Interviewer: The target is an envelope protein from Enterobacteriaceae, or possibly one domain of it: MFKPRLLKKKLKNENTSYSQIVTECRMRYAVQMLLMDNKNITQVAQLCGYSSTSYFISVFKAFYGLTPLNYLAKQRQKVMW

The starting design is an 80-residue minibinder: MPPLSPAEIERLRERGEREARAWIARNLPTFRRAAGSRSLREVVLGAADGFVEDARRTGEVGPEALPPFPFYVLEALVSQ

This is the structural model for those sequences.
Amino acid sequence: MFKPRLLKKKLKNENTSYSQIVTECRMRYAVQMLLMDNKNITQVAQLCGYSSTSYFISVFKAFYGLTPLNYLAKQRQKVMW
Amino acid sequence: MPPLSPAEIERLRERGEREARAWIARNLPTFRRAAGSRSLREVVLGAADGFVEDARRTGEVGPEALPPFPFYVLEALVSQ
């Protein structure tokens, strides 16, 4: 049986939260999906559970320090050099 | 490519949930062992990486519609 209070307390004891874990997981999925040639940023945002592509871009930038497009451009530069 | 329709998103989410729950059930002993020495955060993120990697290797549709995957892993670990 799932007990949300126990989970929240245990995560608090680790100095983390459910929403932090969810965001980290979504950002890792986002990178993997962006590296696939068959998806654009709008589709990646939708699949990561964001209803707003602009909000997804802001969260991605906050997490990685770069927009999704700049992140991809940097990855392509690393491959070429 | 065009934006996904609401119906396509819902179908992908439903399929993704079934696949995630099955994958978590198959790998639960691995997650439980890891939880003995790692934080819940580390276990969840590692599980997420493993799920995506396995989906890529099998050539199946990836976990694109799985926003609640961390919840399913945590639910399984806490409910033992």

Where do they meet?

Designer: Mostly along the target's helices. Binder helices 2 and 3 cover a largely hydrophobic surface including target Tyr18, Ile21, Val22 and Cys25, bordered by charged residues, while the binder's N-terminal loop reaches target Gln46. All structures and binding effects here are computed, not measured.

Interviewer: What does P70V do?

Designer: Binder Pro70, in helix 3, rests against target Val22 and Cys25. The variant is predicted to bind much more tightly and becomes the working design. The pose shifts, with valine contacting target Tyr18, Ile21 and Val22. It probably fits this patch better, and it restores a backbone NH that proline lacks.

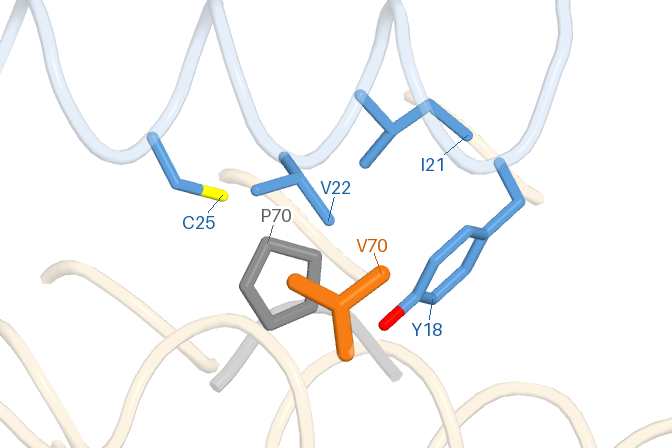
P70V, with the old side chain gray, the new one orange, and target Tyr18, Ile21, Val22 and Cys25 blue. Only one of the repeated predictions is pictured each time, with dashes for its possible hydrogen bonds; only those that persist from model to model count as bonds in the text.

Interviewer: And P3N/E75Y?

Designer: Binder Pro3 grazes target Gln46, and binder Glu75 lies against target Phe2. Predicted affinity is about the same, so neither mutation is kept. The replacements make the same contacts.

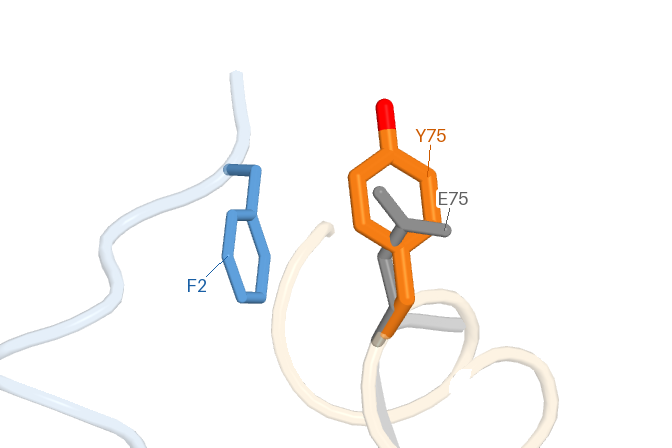
E75Y beside target Phe2.

Interviewer: What about E64S?

Designer: Binder Glu64, in helix 3, has no stable target contact. Predicted binding is essentially unchanged, and the working design stands. Serine only brushes target Leu47, suggesting a peripheral position.

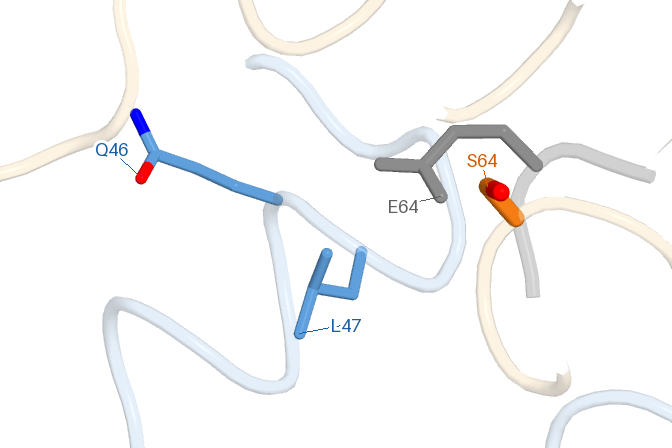
E64S with target Gln46 and Leu47.

Interviewer: How does S39H/P67M fare?

Designer: Binder Ser39, in a loop, touches target Glu14, while the backbone of binder Pro67, in helix 3, hydrogen-bonds to target Tyr18. The pair is predicted to weaken binding greatly and is dropped. Methionine reaches target Cys25, Arg26 and Cys48 in a shifted pose, and binder Leu40 loses its hold on target Lys10, Leu11 and Glu14. Either mutation could be responsible.

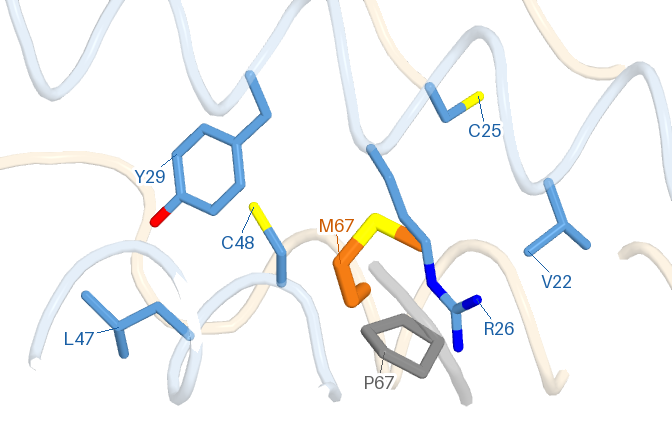
P67M, with the old binder overlaid on the new pose, near target Cys25, Arg26 and Cys48.

Interviewer: What happens with M1P?

Designer: Binder Met1 skims target Gln43. The mutation is expected to enhance affinity and joins the working design. Proline settles against target Asn40, and binder Leu4 gains contact with target Leu47. A stiffer terminus may help seat the loop.

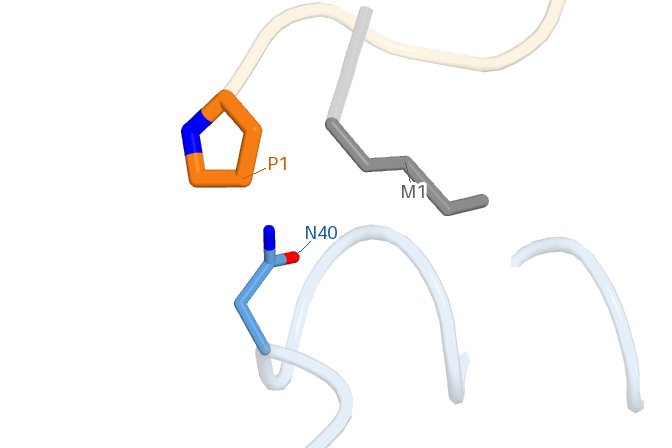
M1P, with the old binder overlaid on the new pose, beside target Asn40.

Interviewer: And P67L/V70P?

Designer: Binder Pro67 and Val70 both contact target Tyr18 and Val22, and the valine also meets target Ile21. Predicted affinity decreases sharply, so neither is kept. Leucine lies against target Arg26, Cys48 and Gly49, while proline resumes its original contacts. Undoing P70V plausibly contributes, though the pair cannot separate the effects.

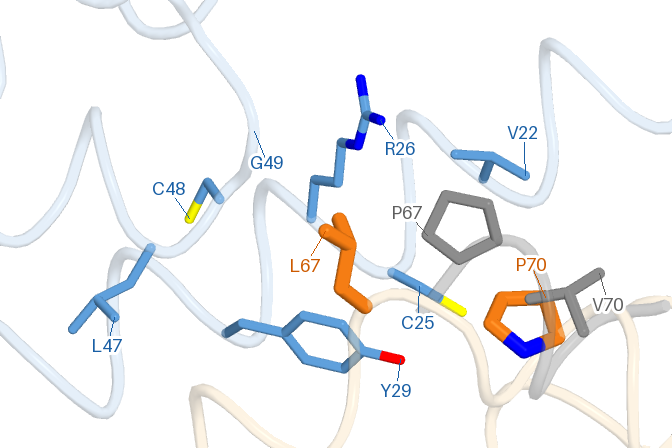
P67L/V70P among target Val22, Cys25, Arg26, Cys48 and Gly49.

Interviewer: What does S39H do alone?

Designer: Binder Ser39 sits against target Glu14, just before binder helix 2. The variant is predicted to bind more weakly, so serine stays. Histidine touches the same residue, leaving the loss unexplained by contacts.

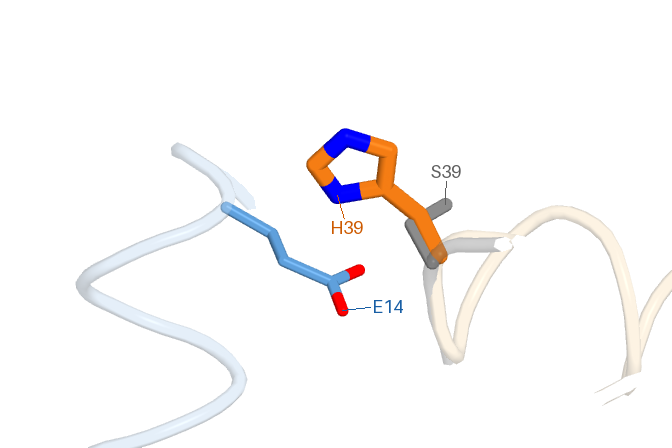
S39H beside target Glu14.

Interviewer: And next door, L40V?

Designer: Binder Leu40 nestles among target Lys10, Leu11 and Glu14. The mutation is predicted to impair binding severely and is discarded. Valine keeps the backbone hydrogen bond to target Glu14 but loses the other two residues, probably because it is too short.

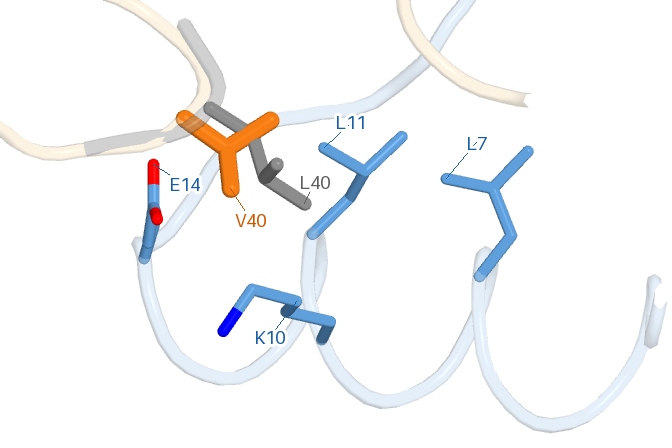
L40V with target Leu7, Lys10, Leu11 and Glu14.

Interviewer: What about E53S?

Designer: Binder Glu53, in helix 2, has only glancing contact with target Gln32. Predicted affinity holds roughly steady, and the mutation is not adopted. Serine makes no lasting contact, so the glutamate apparently contributes little.

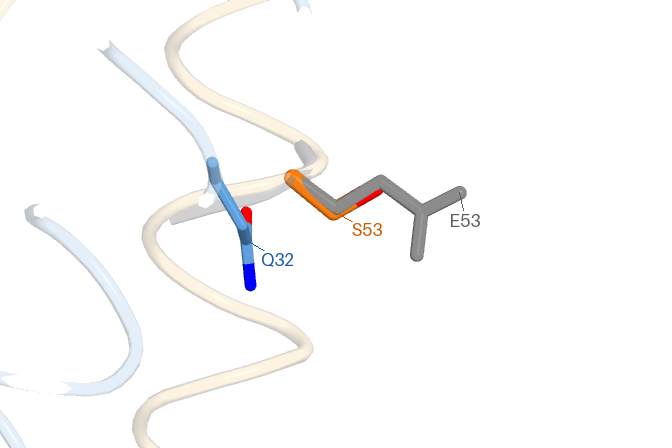
E53S near target Gln32.

Interviewer: How about V52W?

Designer: Binder Val52 leans on target Tyr29. Tryptophan is expected to reduce affinity, so valine remains. The ring still meets that tyrosine, but binder Leu4 loses its contacts with target Gln46 and Leu47. The added bulk may disturb how the terminal loop sits.

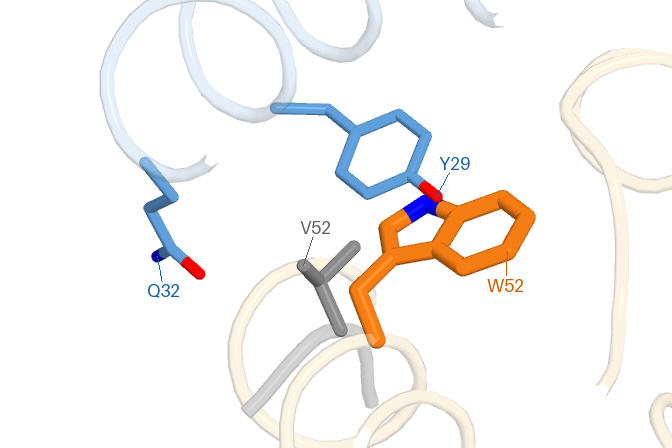
V52W with target Tyr29 and Gln32.

Interviewer: And L45I/E64K?

Designer: Binder Leu45 spans target Glu24, Cys25 and Arg28, while binder Glu64 now brushes target Arg26 and Gly49. The variant is predicted to bind about as tightly and is set aside. Isoleucine loses target Cys25 but holds the other two, apparently enough here, and lysine finds no steady partner.

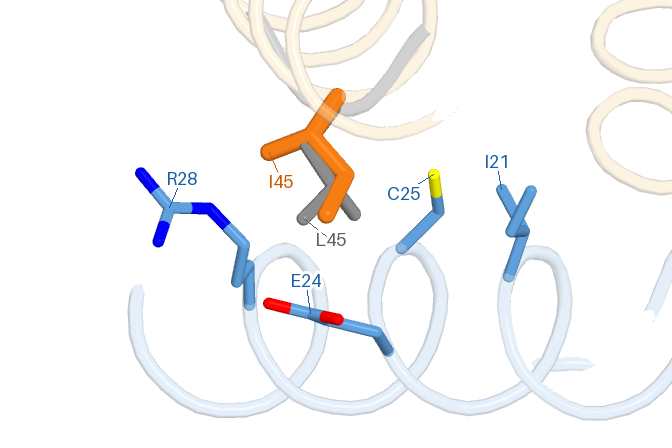
L45I with target Ile21, Glu24, Cys25 and Arg28.

Interviewer: What comes of R41K/V70P?

Designer: Binder Arg41 forms a salt bridge with target Glu24, and binder Val70 covers target Tyr18, Ile21 and Val22. Together the mutations are predicted to weaken binding greatly, and both are dropped. Lysine preserves the bridge, whereas proline loses target Tyr18 and Ile21. That points toward V70P, although R41K is not tested alone.

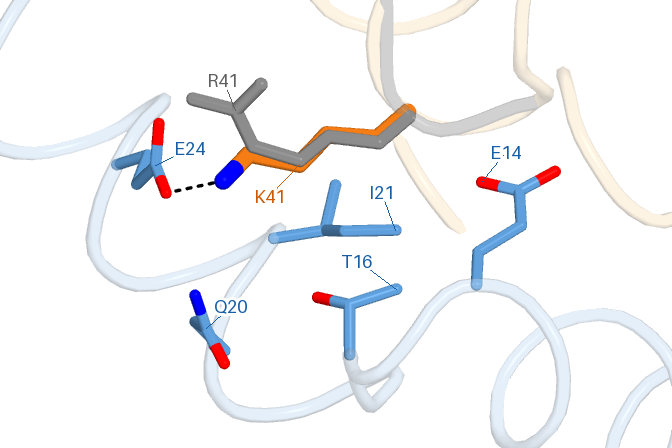
R41K with target Glu14, Thr16, Ile21 and Glu24.

Interviewer: And S79L?

Designer: Binder Ser79, near the C-terminus, lightly touches target Met1 and Phe2. Predicted affinity decreases, so serine is retained. Leucine only grazes target Met1, and such faint contacts offer no clear explanation.

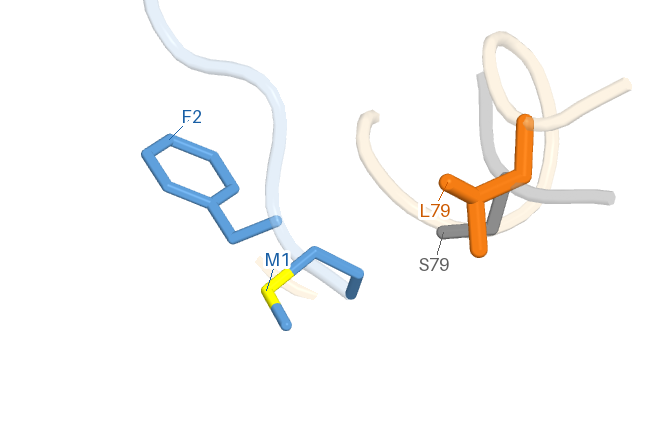
S79L near target Met1 and Phe2.

Interviewer: What does V44D do?

Designer: Binder Val44, in helix 2, presses against target Ile21. The variant is predicted to bind far more weakly and is rejected. No reliable bound arrangement emerges, so new contacts cannot be described. The cost of burying a charge against a hydrophobic residue is a likely cause.

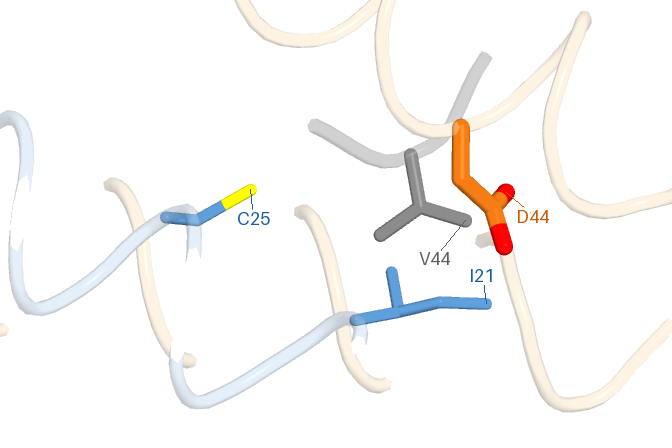
V44D with target Ile21 and Cys25.

Interviewer: What about P67I?

Designer: Binder Pro67 touches target Val22 and hydrogen-bonds through its backbone to target Tyr18. Isoleucine is expected to reduce affinity substantially and is not kept. It loses both interactions and meets target Arg26 instead, suggesting that it cannot sit where proline does.

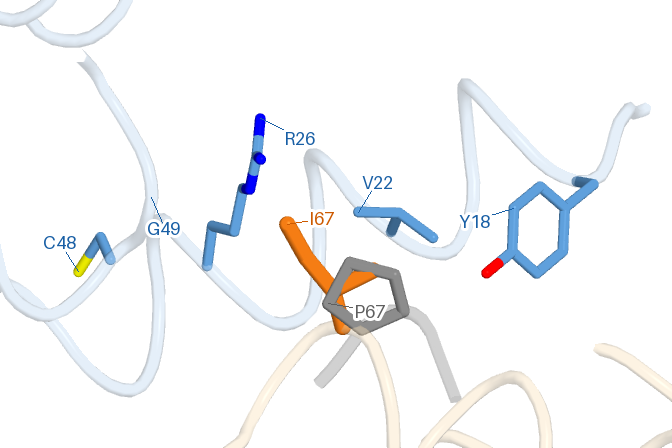
P67I with target Tyr18, Val22 and Arg26.

Interviewer: And P67V?

Designer: The same contacts with target Tyr18 and Val22 are at stake. Valine is predicted to impair binding, though less than isoleucine, so proline stays. It retains the hydrogen bond but not the packing, which may explain the milder loss.

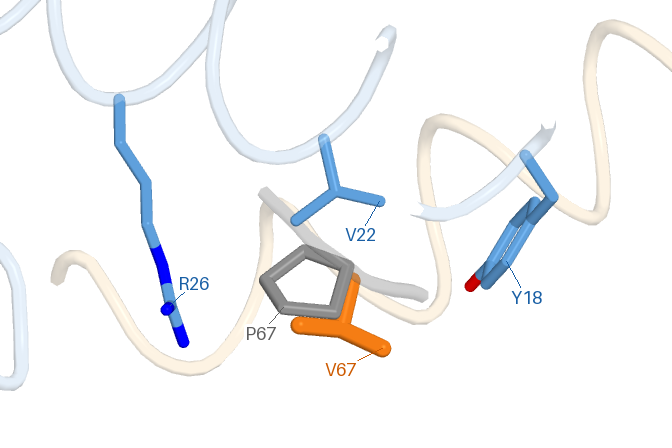
P67V with target Tyr18, Val22 and Arg26.

Interviewer: How does E53A/P68S fare?

Designer: Binder Glu53 and Pro68 just reach target Gln32 and Tyr18, respectively. The pair is predicted to strengthen binding and enters the working design. Neither new side chain adds a contact, but binder Arg56 now meets target Tyr29, and binder Glu60 hydrogen-bonds to that tyrosine and touches target Lys39. The benefit may be an indirect backbone adjustment, and neither mutation can be credited alone.

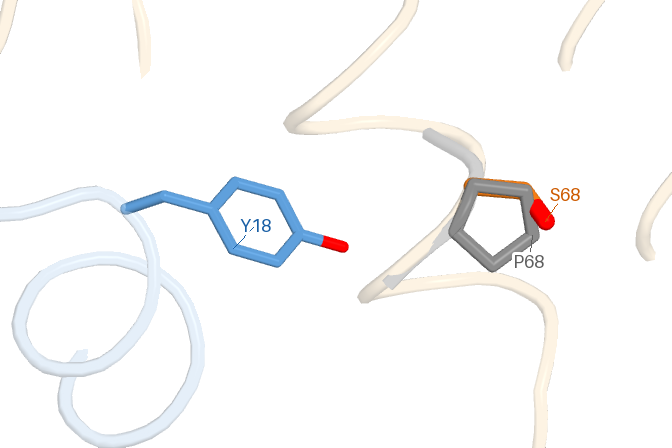
P68S beside target Tyr18.

Interviewer: Which design comes out best overall?

Designer: The one carrying M1P/E53A/P68S/P70V, predicted to bind much more tightly than the start, with a confidently modelled interface: PPPLSPAEIERLRERGEREARAWIARNLPTFRRAAGSRSLREVVLGAADGFVADARRTGEVGPEALPSFVFYVLEALVSQ

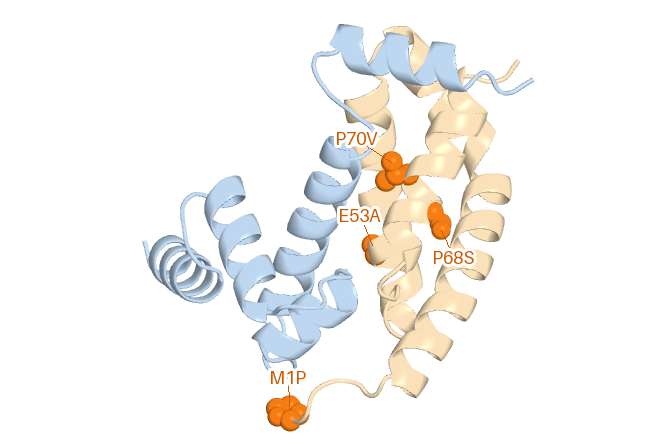
The final complex, with the target pale blue, the binder pale orange and the side chains that differ from the start as orange spheres.

Interviewer: What does this target want from a binder?

Designer: The predictions favor a closely fitted hydrophobic core: binder Val70 against target Tyr18, Ile21, Val22 and Cys25, binder Val44 on target Ile21, and binder Leu40 reaching target Lys10 and Leu11. At binder position 67 they favor proline, which combines packing on target Val22 with a backbone hydrogen bond to target Tyr18.

Around that core, they favor proline at binder position 1, serine at 39 and 79, valine at 52, and Ala53 together with Ser68. Binder Arg41, Asp49 and Glu60 form modelled salt bridges with target Glu24, Arg28 and Lys39, respectively, though no variant isolates their value. Binder positions 3, 45, 64 and 75 tolerate the substitutions tried.

In the binder, the predictions argue against a negative charge at 44, a shorter side chain at 40, proline at 70, larger aliphatic residues at 67, and extra bulk at 39, 52 or 79.